Tuning a minibinder against mannose-6-phosphate isomerase

The target was a bacterial mannose-6-phosphate isomerase: MIRWEAALPLPWPCGDLHRATCERSLLLPAGCHRIRSGERWSSVSESQNDKVNLAEKLQQFTECWSPRIVGELNGQHVKLAKLEGEFVWHHHEREDELFLVLQGHLSIHLRDRIVELDEGEFFIVPRGVEHKPVTEAETHVLLLEPTSTLNTGNVRNDRTVDVPRRL

The starting design was a 77-residue minibinder: QREEEERRRRNQEGKFFWGLNQMASGDPELQEALFNLMQQGLPPDEFRRRLREILEKRFDEENVESLLRMFDRVISQ

Every structure and every effect on binding described here came from computer prediction, not measurement.

The first step was S25Q, and the mutant was predicted to perform on a par with the starting design. The binder's S25, in a loop, had only grazed the target's H92 and E95. The longer glutamine reached E95 with a hydrogen bond and the binder shifted, but a polar contact that competes with water may earn little. Serine stayed.

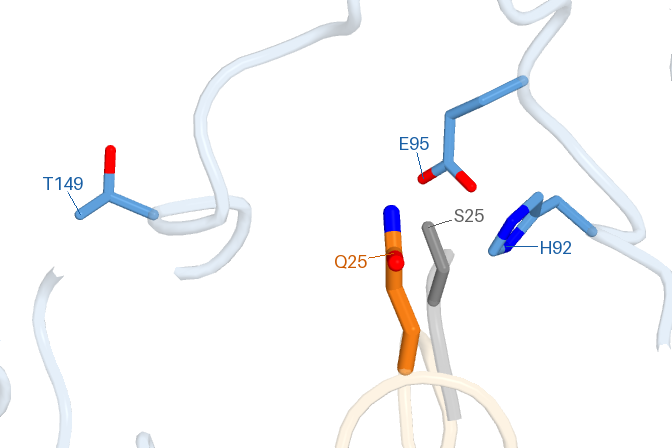
S25Q near the target's H92, E95 and T149, with the old side chain in gray, the new one in orange and target residues in blue. Only one of the repeated predictions is pictured each time, with dashes for its possible hydrogen bonds; the text follows the consensus of the predictions, so the two can differ.

Next came F17L, in helix 1, and predicted binding improved. Phenylalanine had made no steady contact, while leucine brushed the target's W4 and A7. The binder moved, and its M38 settled against W4, so the smaller side chain may have allowed a closer fit. This became the working design.

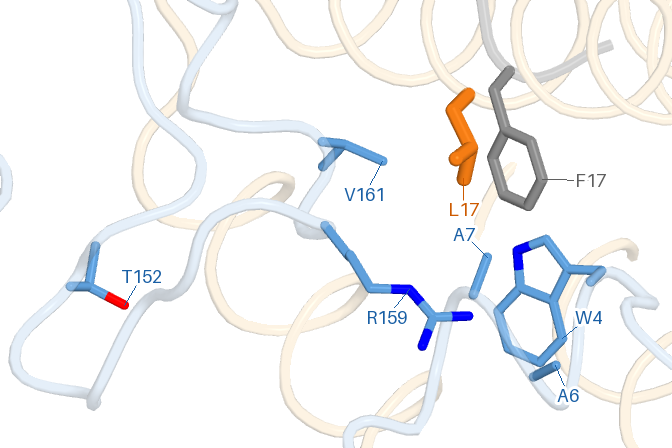
F17L beside the target's W4, A6 and A7.

Modelled binding after N21Q, also in helix 1, was about the same. Both amides barely reached the target's S148, so the extra length found nothing new. The mutation was set aside.

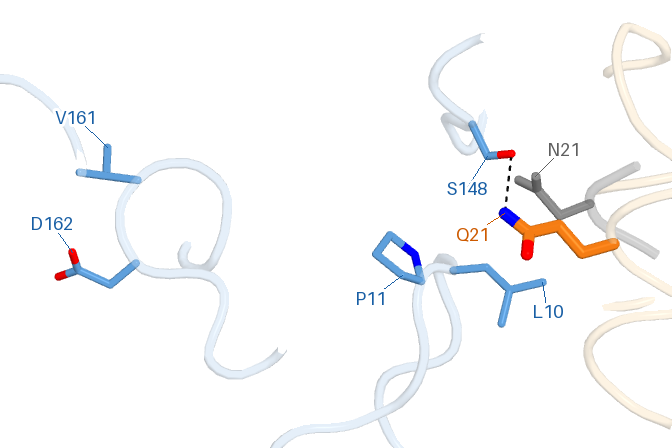
N21Q with the target's L10, P11 and S148.

Carrying F47H in helix 3, the binder was predicted to bind less well than the working design. Histidine still lay against the target's W4, but a smaller, more polar ring is probably a poorer partner for tryptophan. The binder shifted, losing a hydrogen bond from its N11 to the target's C64 backbone and packing against H90 and V88. F47 stayed.

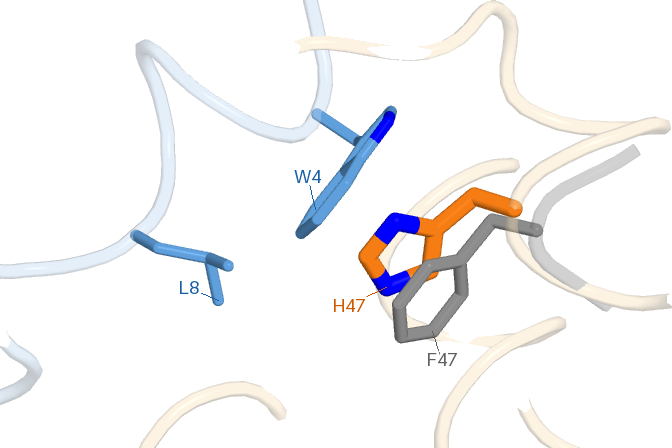
F47H alongside the target's W4 and L8.

For the variant combining G14N and L67V, predicted affinity rose sharply. In helix 1, glycine had hardly met the target's W65, whereas asparagine packed against it and hydrogen-bonded to the C64 backbone. In helix 4, the shorter valine eased away from the target's V88, and the pose adjusted. The new hydrogen bond is an appealing explanation, though neither mutation was tested alone. Both joined the working design.

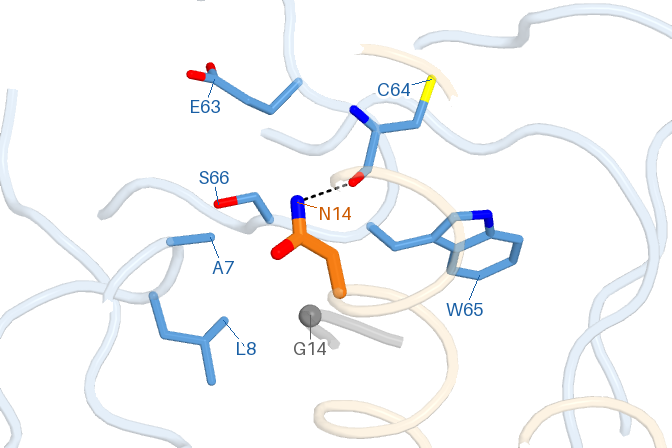
G14N near the target's C64, W65 and S66.

With E13F in helix 1, the binder was predicted to perform far worse. Glutamate had packed on the target's W4 and hydrogen-bonded to the backbone of E5, despite their like charges. Phenylalanine touched W4 and P9 but could not make that bond. The binder also shifted, and its N63 lost a hydrogen bond to the target's W89 backbone. Those losses may have outweighed the added packing, and E13 stayed.

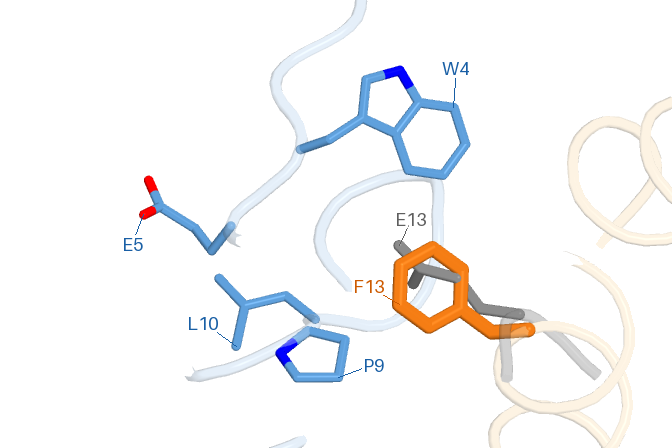
E13F with the target's W4, E5 and P9.

The next step paired L17I with F71Q, and computed binding deteriorated. Isoleucine kept leucine's contacts with the target's W4 and L8. In helix 4, however, phenylalanine had rested on the target's I2 and W4, which glutamine only skimmed. Thinner cover on this hydrophobic patch was the likelier cause, and neither mutation was kept.

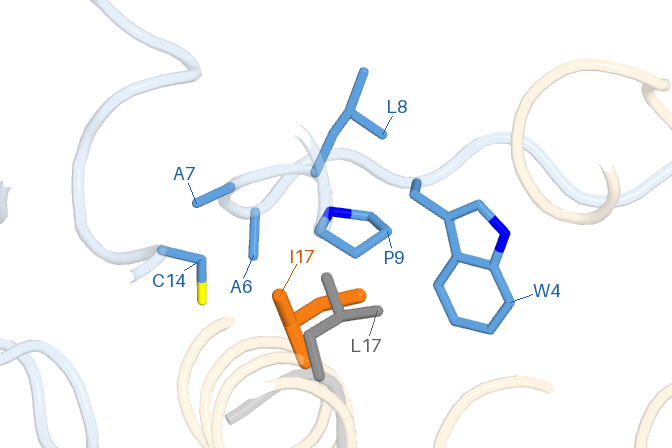
L17I near the target's W4, A7 and L8.

Predicted binding after Q22P and F47A was much weaker, and no reliable pose emerged. The binder's Q22 had packed on the target's F87 and H90 and hydrogen-bonded to H92, while F47 had covered I2 and W4. Proline tends to disrupt helices and alanine removes the ring, so either could have been responsible. Both were dropped.

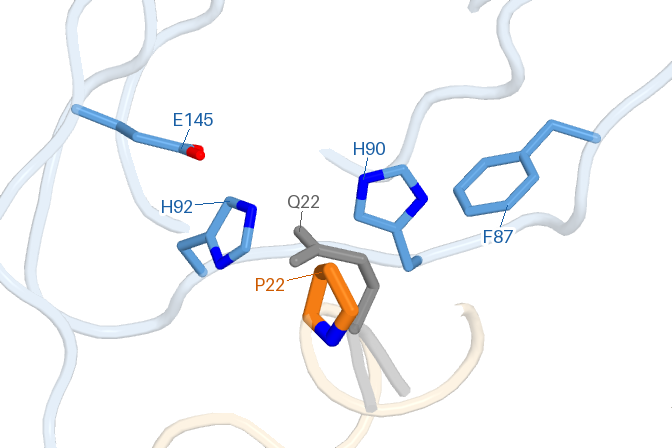
Q22P, laid onto the earlier design's pose, with the target's F87, H90 and H92.

Carrying F47L alone, the binder was severely impaired in predicted binding. It took a different pose, in which leucine had no steady contact to replace phenylalanine's hold on the target's I2 and W4. Hydrophobicity alone apparently fell short, suggesting that the large, flat ring mattered. F47 was retained.

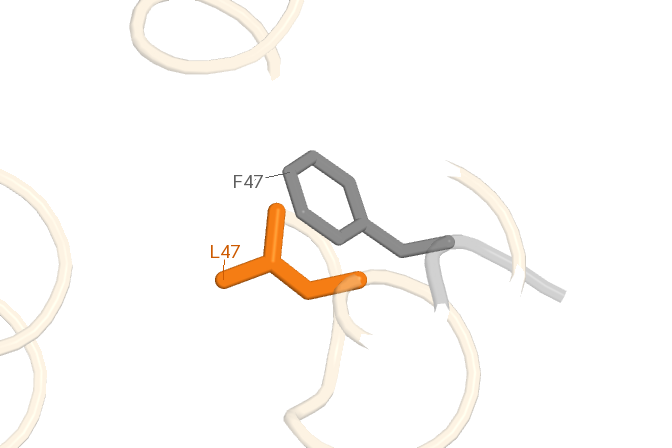
F47L, with the old binder laid onto the new pose and no target residue close enough to draw.

For the R9K and F35Y variant, predicted affinity held steady. Neither arginine nor lysine at binder position 9 engaged the target consistently. In helix 2, phenylalanine had leaned on the target's R159, while tyrosine lay on L10 and P11, seemingly an even trade. The working design was unchanged.

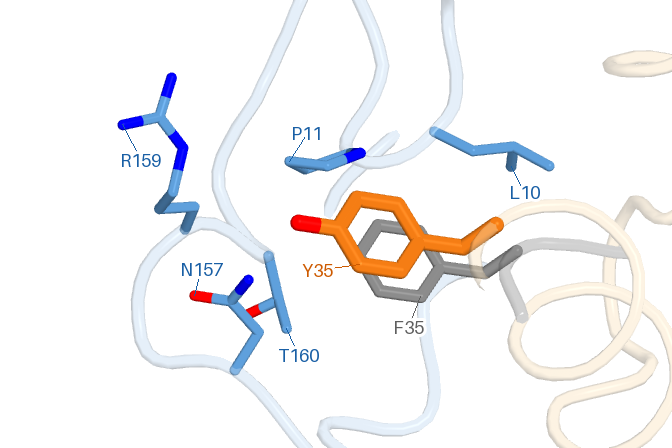
F35Y with the target's L10, P11 and R159.

The mutant with R7M and K15T, both in helix 1, was expected to perform far worse. Methionine packed on the target's T62 and E63, where arginine had made little contact. But lysine had stretched across the target's W65 and F87 to hydrogen-bond with the E86 backbone, and threonine reached only W65. That lost reach plausibly explained the drop, though the pair was not separated. Both were discarded.

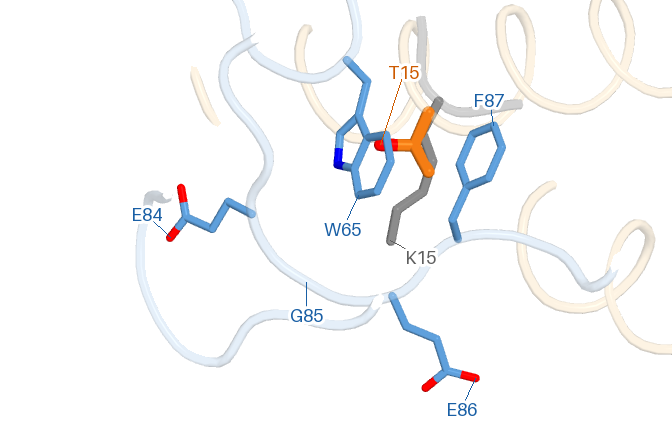
K15T near the target's W65, E86 and F87.

Then came N11Y with F47Q, and modelled binding fell steeply. In helix 1, tyrosine exchanged asparagine's hydrogen bond to the target's C64 backbone for bonds to W65 and the E84 backbone. Glutamine at 47 lost hold of I2 and W4, and the binder's M70 came off the target's F87. The result fit the earlier losses at position 47, leaving tyrosine's own effect unclear. Neither was kept.

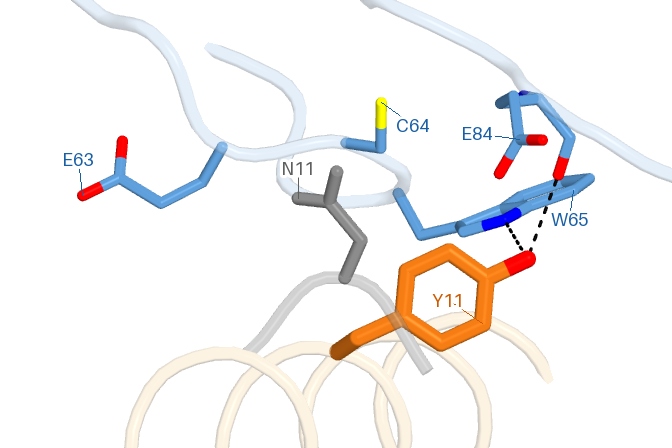
N11Y beside the target's C64, W65 and E84.

Binding after N21Q and S66I together was predicted to be much stronger. Binder position 21 had no steady contact with either side chain. In helix 4, serine had merely grazed the target's F87, while isoleucine packed against E86 and V88. The binder's K15 also gained a hydrogen bond to the target's E84 backbone, and its E62 a salt bridge to K132. Since N21Q had been neutral on an earlier design, the added hydrophobic packing at 66 probably drove the gain. Both were carried forward.

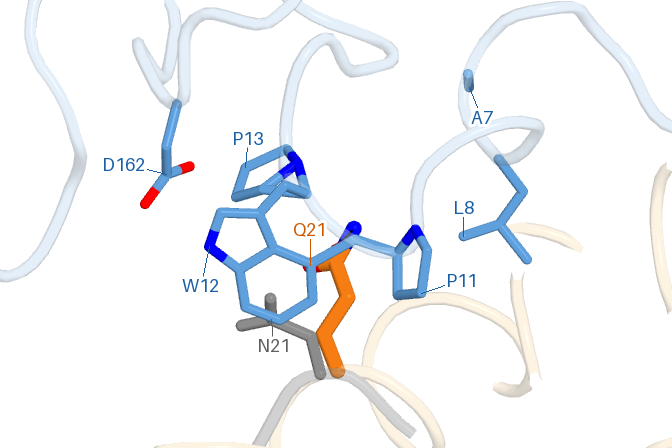
N21Q with the target's P11, W12 and P13.

Carrying R10K and N63G, the binder fared far worse in the prediction, with no dependable pose. Its R10 had scarcely touched the target's E63, but its N63 had packed on the target's W89 and hydrogen-bonded to that residue's backbone. Glycine would remove both contacts and could loosen helix 4, making it the likelier cause. The pair was dropped.

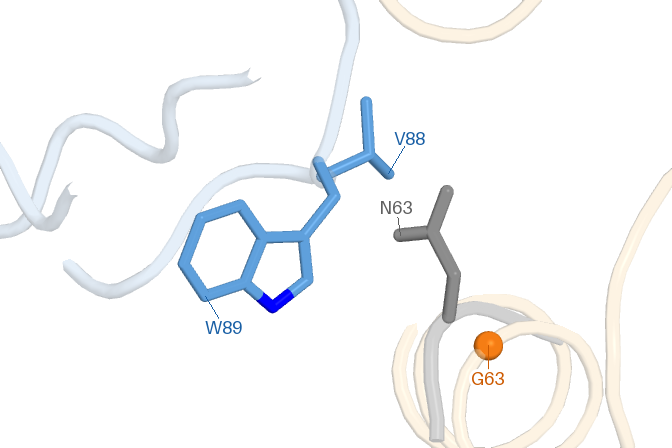
N63G, laid onto the earlier design's pose, beside the target's V88 and W89.

For the Q22V and F35A variant, computed affinity held steady. Valine preserved glutamine's packing on the target's F87 and H90 without the hydrogen bond to H92. Alanine nearly let go of the target's L10, while the binder's L34 picked up W12. Neither the bond nor the ring seemed essential, but the pair was not adopted.

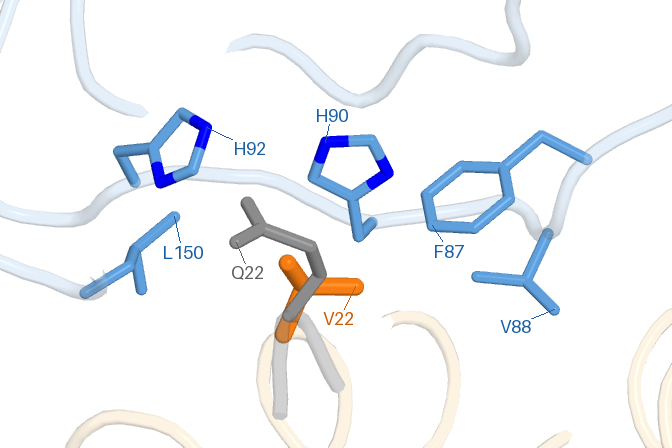
Q22V near the target's F87, H90 and H92.

With F16R and F35M, the binder was predicted to perform far worse, and it could not be placed with confidence. In helix 1, F16 had packed on the target's W4, while F35 had touched L10. Because position 35 had tolerated tyrosine and alanine, suspicion fell on bringing a charge to the hydrophobic W4 patch. Neither mutation was retained.

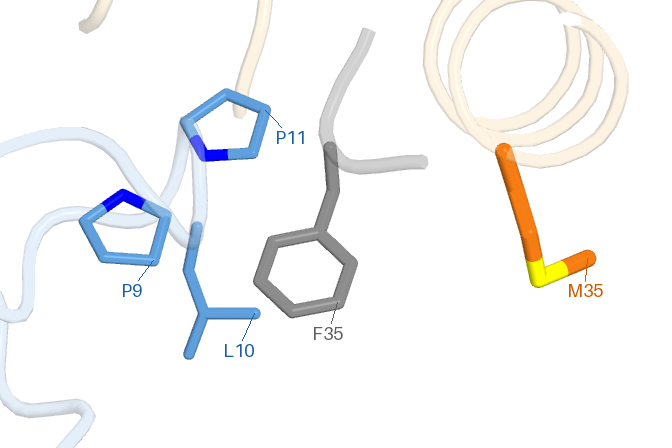
F35M, laid onto the earlier design's pose, with the target's P9, L10 and P11.

F35I came next, and predicted binding barely moved. Phenylalanine's contact with the target's L10 gave way to isoleucine's with W12, which the binder's L34 also reached. This stretch of the target seemed to accept several arrangements, and F35 stayed.

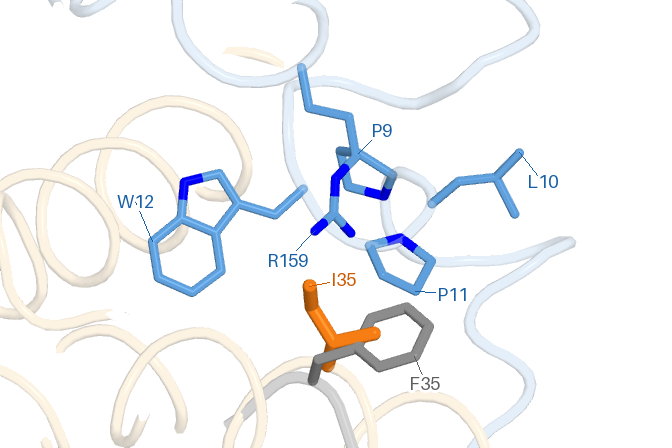
F35I near the target's L10, P11 and W12.

Modelled binding after N14G and K15Q was weaker. Glycine gave up asparagine's hydrogen bond to the target's C64 backbone and most of its contact with W65. Glutamine kept lysine's contacts with W65 and the E86 backbone but lost F87 and the bond to E84. Either loss could have mattered, and both mutations were discarded.

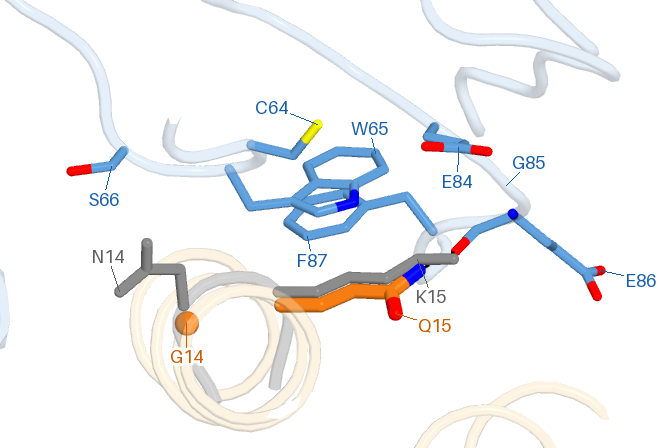
K15Q and N14G with the target's C64, W65, E84, E86 and F87.

The best design overall carried G14N, F17L, N21Q, S66I and L67V, and was predicted to bind far better than the start, with a confidently modelled interface: QREEEERRRRNQENKFLWGLQQMASGDPELQEALFNLMQQGLPPDEFRRRLREILEKRFDEENVEIVLRMFDRVISQ

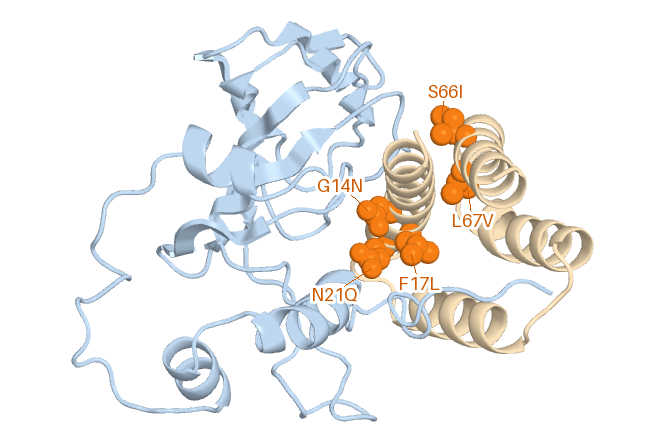
The final complex, with the target in pale blue, the binder in pale orange and side chains that differ from the start as orange spheres.

The predictions favored a binder that covered the target's I2, W4 and L8 with hydrophobic side chains: phenylalanine at 16, 47 and 71, leucine at 17 and methionine at 38. The evidence was clearest for F47, since every variant replacing it scored worse.

Around the target's C64, W65 and E84 to F87, they favored polar groups that could reach the backbone, supplied by the binder's N11, N14 and long K15. Beside these, the binder's W18 lay against the target's W65, P67, A81, L83, F87 and L143, though it was never varied. On helix 4, the favored design placed hydrophobic I66, V67 and M70 on the target's V88 and N63 on W89, flanked by salt bridges from D60 to the target's R111, E62 to R111 and K132, and R69 to E86.

Binder positions 9, 21, 25 and 35 looked more forgiving, and 22 accepted valine. The predictions argued against shrinking the phenylalanines around the target's W4 or making them polar, and against phenylalanine at 13. Less directly, they also discouraged shortening K15 or putting proline at 22 or glycine at 63.